The target is a diguanylate cyclase/phosphodiesterase from Paenibacillus.

Target sequence: MENVLVSCLTRLLSKDKQLYEHCLRVGNMAKRIAPYLDFNDQQTRKFVIGCCIHDVGKMLLPDDILNKSAPLNEEEWKVMRLHPLLGTQLILREGMLDQDIVDIVRFHHERWDGQGYPFGISGDKIPPMARMCSIMDAFDSMISDRPYRRGMSIQEAKEELWRHIGTQFDLLYVERFLHLPEDLSSALGQ

Starting minibinder sequence: MVREKLKAFIEILAEQFKTAYELLKKGRSLEIGQFLYEELIDQSHAFGIITEEEYEKLMEAADTEDKDKLLEAFKSVIDILAKR

Folding the sequences together gives this model.
Amino acid sequence: MENVLVSCLTRLLSKDKQLYEHCLRVGNMAKRIAPYLDFNDQQTRKFVIGCCIHDVGKMLLPDDILNKSAPLNEEEWKVMRLHPLLGTQLILREGMLDQDIVDIVRFHHERWDGQGYPFGISGDKIPPMARMCSIMDAFDSMISDRPYRRGMSIQEAKEELWRHIGTQFDLLYVERFLHLPEDLSSALGQ
Amino acid sequence: MVREKLKAFIEILAEQFKTAYELLKKGRSLEIGQFLYEELIDQSHAFGIITEEEYEKLMEAADTEDKDKLLEAFKSVIDILAKR
């Protein structure tokens, strides 16, 4: 498990520094929120590892899609949506045996309402760690600057999470994210 | 009743097989094509969309160093899904 984590992080850093840093921020959020999810130490370790490597499949996408400085068109988006499949196979072939970690990578773009990808599963069919990963992934994306737009403020991003309860996100996990202690919430944007 | 959900899964899988097929055809490596094919076949089986016999046959088709054979495997499963 740790050998696969180190291999994936090394590859991410060498391939795309911004993607590497995004993955680390999501993993750091996972570590900080885990006590508020009632996870034991083993669950916390799996959750943090899965969040650190959730986007590893992007390294296998065509560079002109991965590195595009403008919004993706419809056909490019179809290709982008393959990254959970690619990431899953990549970590399995690297020797990842932990199914909870594999399921974070596989399902972190599923939506509560079933309109997500890669398979369109919904509700409690989505593993809990993947549901929480999707929230933190979305939060980091909203607050991070892009070549084509500035990131939202932390408060604006929290309001967007709230607005998408019951569609994109599970109510339970959004509420736990939004009710983190104030000093911890301020640090998540670092 | 919930046959709409099954049809939706089939359509999602078929779209992804087609997208992966086009990537392989346009020059993505055989290994990338195999990653996508194998994951999509595994999940098609896990969702009960393909039978055990189909799974075994389709997965054996991925064990090739011939890109054209893998492209034909993609076409075969796309045809199978279209008939579901």

All structures and binding effects described here came from model predictions, and none should be taken as an experimental finding.

## Mutant 1: L40→F

We began in the binder's second helix with L40→F, and the predicted effect was strongly negative. The leucine had rested against L85, on a target helix. With phenylalanine there, the model could no longer place the binder reliably. Both side chains are hydrophobic, so the likely problem was shape: a broad, rigid ring may not have fitted where the leucine did. The starting sequence remained the working design.

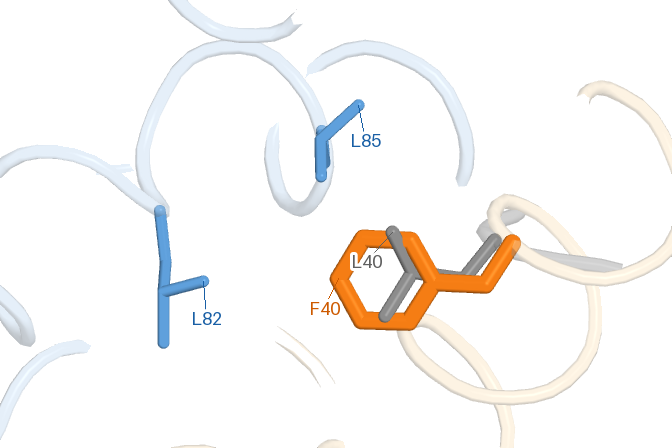
L40→F beside target L82 and L85, with the old side chain in gray, the new one in orange and target residues in blue. The close-ups each come from a single predicted structure, whose polar contacts are dashed; the text goes by what most predictions agree on, which may be fewer bonds.

## Mutant 2: K5→E and A8→H

Two replacements in the first helix, K5→E and A8→H, were together predicted to be beneficial. Neither original residue had held a steady contact with the target. The new glutamate just reached target K125, while the histidine found no regular partner. Putting a negative charge in place of a positive one near a lysine plausibly helped, but neither replacement was tested alone. Both entered the working design.

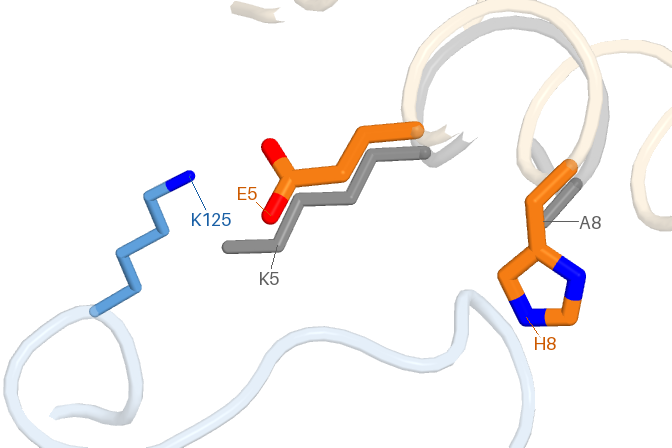
K5→E and A8→H, shown with target K125.

## Mutant 3: E38→Y

Back in the second helix, E38→Y was predicted to be neutral. The glutamate had formed a salt bridge with target R93, and the tyrosine lay against that same arginine. Aromatic rings can pair well with arginine, so one interaction may have stood in for the other. We kept E38.

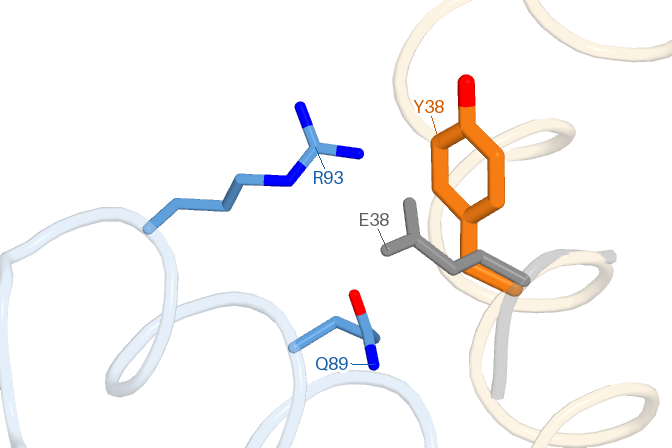
E38→Y near target Q89 and R93.

## Mutant 4: I12→V

For I12→V, in the first helix, the predicted effect was negligible. Isoleucine and valine both touched F119, in a target loop, which suggested that the contact did not depend on isoleucine's extra carbon. The working design stayed as it was.

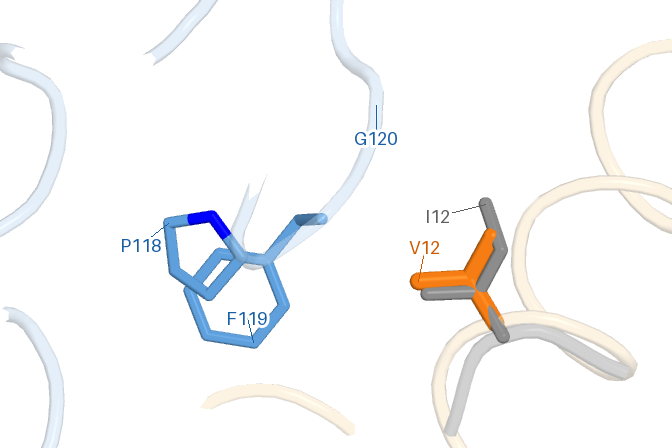
I12→V alongside target P118, F119 and G120.

## Mutant 5: E15→K and I32→K

This mutant combined E15→K in the first helix with I32→K in the second, and it was computed to be highly unfavorable. E15 had been in light contact with target K78, and I32 had leaned on target L60. The mutant gave no trustworthy bound structure. One new lysine could have repelled K78, and the other could have brought a charge onto a hydrophobic surface, but the pair did not let us divide the blame. Neither was retained.

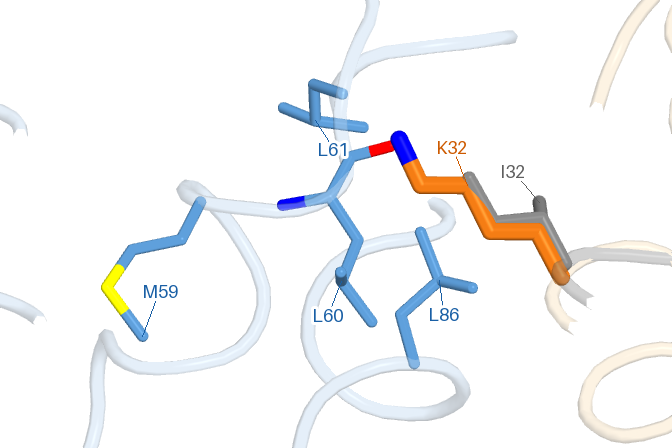
I32→K, with the mutant laid onto the earlier design's pose, near target M59, L60, L61 and L86.

## Mutant 6: R28→I

In the loop between those two binder helices, R28→I came out as neutral in the prediction. The arginine had hydrogen-bonded to the backbone of target L60 and rested against target P62. Isoleucine lost the bond and only grazed the proline, so the arginine's contacts apparently contributed little. R28 stayed in place.

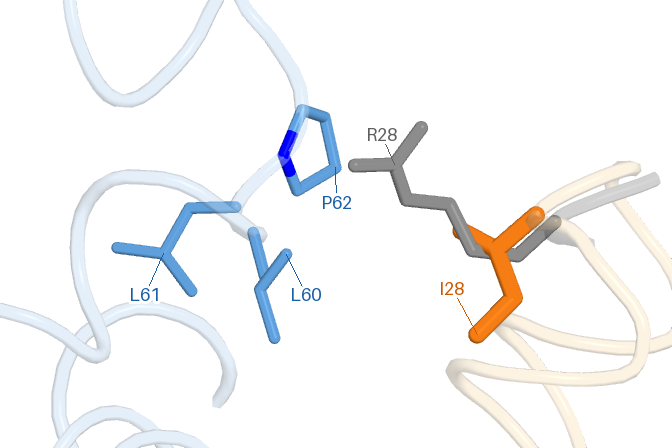
R28→I next to target L60, L61 and P62.

## Mutant 7: L13→V

Next came L13→V, in the first helix, and its predicted effect was positive. Valine kept the contact that leucine had made with target F119. The new interactions appeared elsewhere: binder H8 now hydrogen-bonded to the backbone of target G114 and lay against target G120. The shorter side chain may have let this end of the helix settle against the target loop. V13 joined E5 and H8 in the working design.

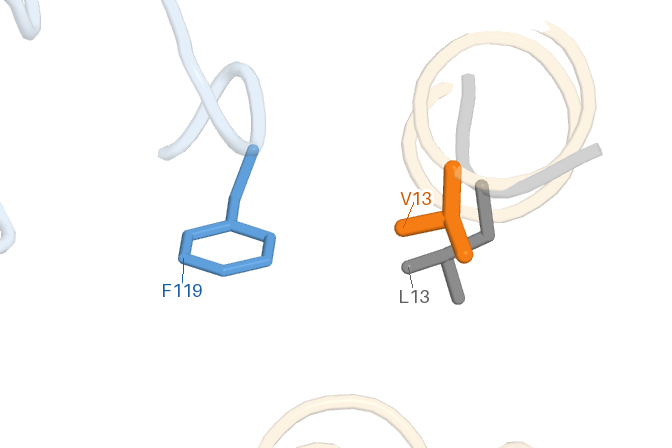
L13→V, shown with target F119.

## Mutant 8: E5→R and Q43→L

Pairing E5→R in the first helix with Q43→L in the second was predicted to be severely deleterious. By this stage E5 formed a salt bridge with target K125, and Q43 sat against target R106 and F119. After the replacements, no dependable binding arrangement emerged. Arginine could not have kept that salt bridge, and leucine removed a polar group beside R106. Either might have mattered, although the starting design had bound in the model with a positive residue at position 5. We carried neither forward.

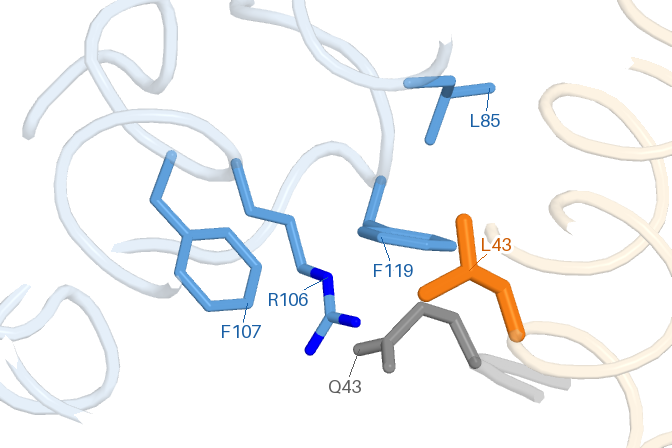
Q43→L among target L85, R106, F107 and F119.

## Mutant 9: I12→N

We returned to position 12 with I12→N, which was computed to be favorable. Asparagine touched target F119, just as isoleucine and valine had, so the contacts did not explain the gain. Since valine had made no difference earlier, a polar amide may have suited the neighboring loop backbone better than a hydrocarbon, though no new hydrogen bond was seen. N12 became part of the working design.

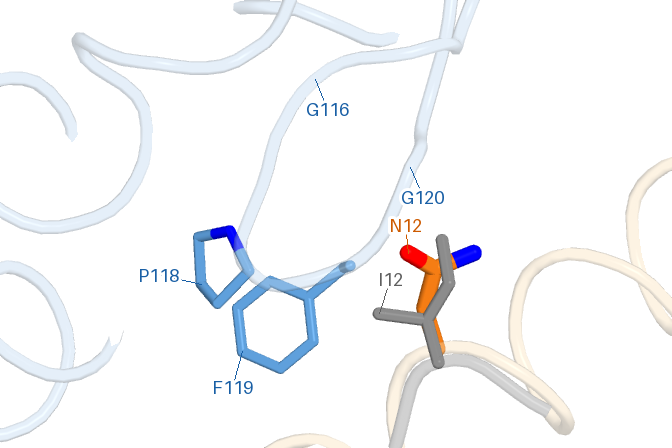
I12→N beside target G116, P118, F119 and G120.

## Mutant 10: R28→F

The loop replacement R28→F had no appreciable predicted effect. In the working design, the arginine now touched target P62 and formed a salt bridge with target D64. Phenylalanine preserved only the proline contact. Together with the isoleucine result, this suggested a tolerant position whose charge was dispensable. We again kept R28.

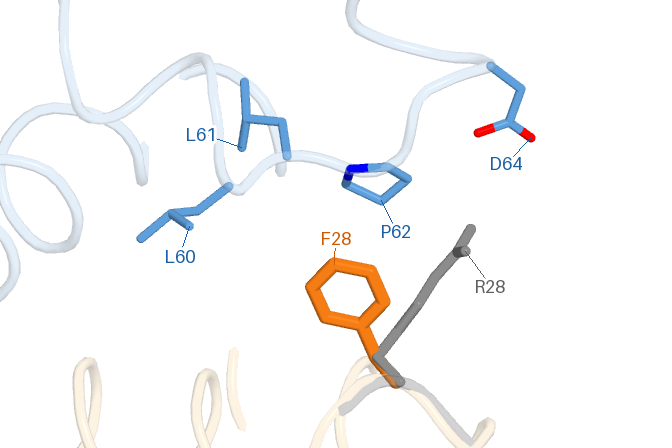
R28→F near target L60, L61, P62 and D64.

## Mutant 11: I32→N

With I32→N, in the second helix, the predicted effect was sharply negative. Isoleucine had nestled against target L60 and L86. Asparagine still touched L86 and made a hydrogen bond to the L60 backbone, but binder Q16 lost its bond to the backbone of target P118. A new hydrogen bond apparently could not make up for weaker hydrophobic packing between these leucines. That reading also fitted the earlier mutant with lysine here. I32 was retained.

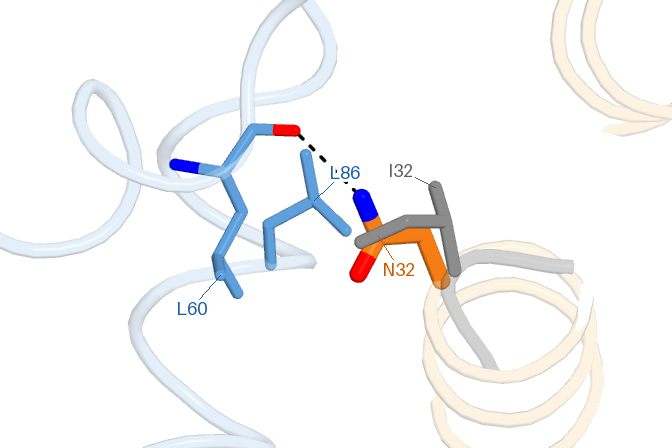
I32→N with target L60 and L86.

## Mutant 12: A14→L

In the first helix, A14→L was predicted to be neutral. Neither alanine nor leucine made a lasting contact with the target, so the added hydrophobic bulk presumably had nothing there to engage. The working design was unchanged.

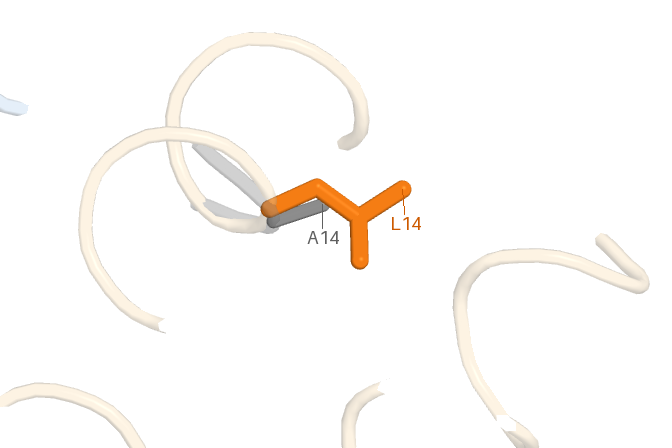
A14→L, with no target residue close enough to be drawn.

## Mutant 13: L36→A

The second-helix replacement L36→A was computed to be unfavorable. Leucine had fitted against target L82, L85 and L86, whereas alanine only brushed L86. Binder Q16 picked up a contact with L82 but lost its hydrogen bond to the target P118 backbone. The small side chain probably left a hydrophobic patch underfilled and allowed the interface to shift. We kept the leucine.

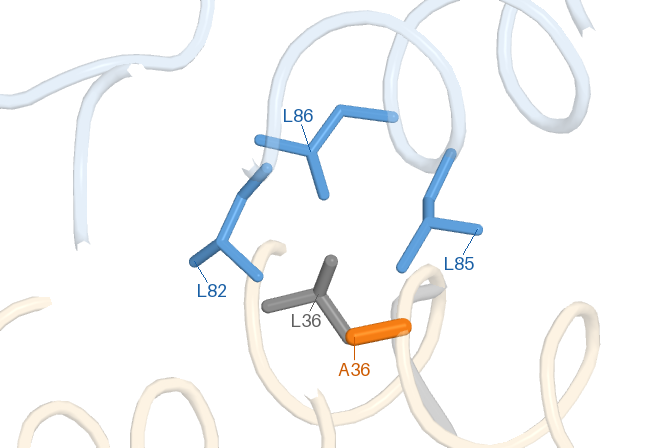
L36→A facing target L82, L85 and L86.

## Mutant 14: E38→Y

E38→Y came up again, now in the updated working design, and the predicted effect was once more neutral. Glutamate had touched target Q89 and formed a salt bridge with target R93, while tyrosine only skimmed both. Since even these faint contacts sufficed, the simpler reading was that this salt bridge added little. E38 remained.

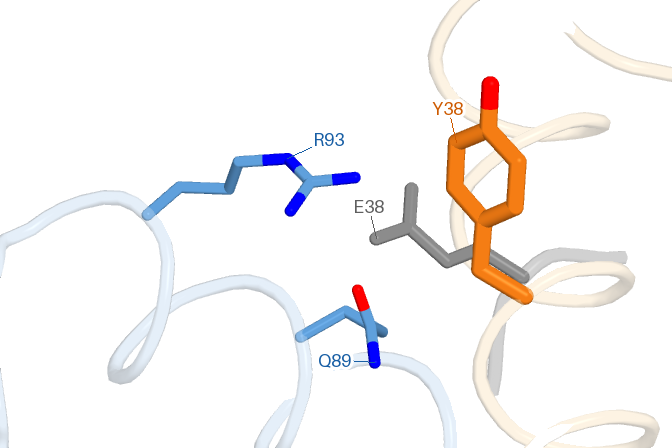
E38→Y beside target Q89 and R93.

## Mutant 15: E39→S and Q43→W

Two second-helix replacements, E39→S and Q43→W, were together predicted to be strongly deleterious. E39 had touched target L85, T88 and Q89, with a hydrogen bond to Q89 and a salt bridge to R106. Serine kept only a contact with Q89. Tryptophan preserved Q43's contacts with target R106 and F119 and also reached F107.

Farther away, binder L23 moved from target V79 to P62, binder M1 lost target K125, and binder Q16 lost its bond to the target P118 backbone. The binder seemed to have shifted, whether from losing the glutamate, accommodating the large ring, or both. Neither replacement was adopted.

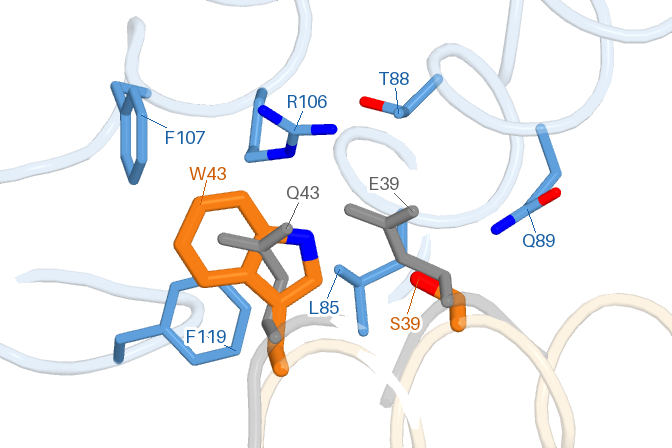
E39→S and Q43→W among target L85, T88, Q89, R106, F107 and F119.

## The overall result

The best design carried K5→E, A8→H, I12→N and L13→V, all in the first helix. Its predicted binding was far better than that of the starting design, and its interface was modelled with confidence.

Final sequence: MVREELKHFIENVAEQFKTAYELLKKGRSLEIGQFLYEELIDQSHAFGIITEEEYEKLMEAADTEDKDKLLEAFKSVIDILAKR

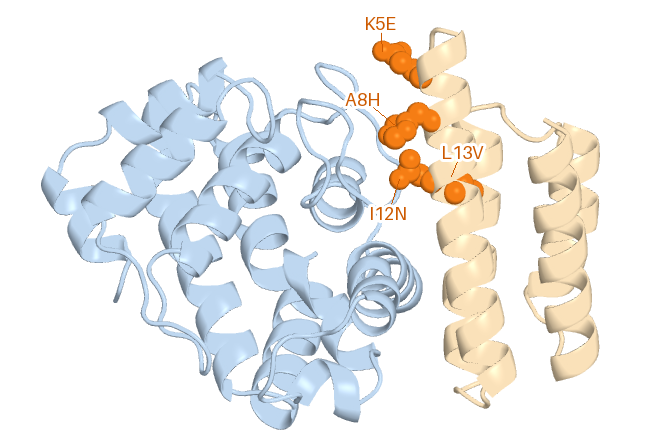
The whole final complex, with the target in pale blue, the binder in pale orange and the side chains that differ from the start as orange spheres.

So what did this target want from a binder? The predictions favored aliphatic side chains of the right size at binder positions 32, 36 and 40, against target L60, L82, L85 and L86. They argued against a polar residue at 32, a very small one at 36 and an aromatic ring at 40.

Along the target loop around F119, the predictions favored asparagine at binder position 12 and the compact valine at 13. These came with H8 reaching the target G114 backbone and E5 pairing with target K125, although those two were introduced together. Binder Q16's hydrogen bond to the target P118 backbone also looked worth preserving, because it vanished in several unfavorable mutants, but Q16 itself was never replaced.

The cautious choice was to keep binder E15 opposite target K78, and binder E39 and Q43 near target R106, though the evidence came only from paired replacements. Binder positions 14, 28 and 38 tolerated what was tried, even when that cost a salt bridge. Overall, the predictions favored leaving the hydrophobic fit of the second helix intact and refining how the first helix met the target loop.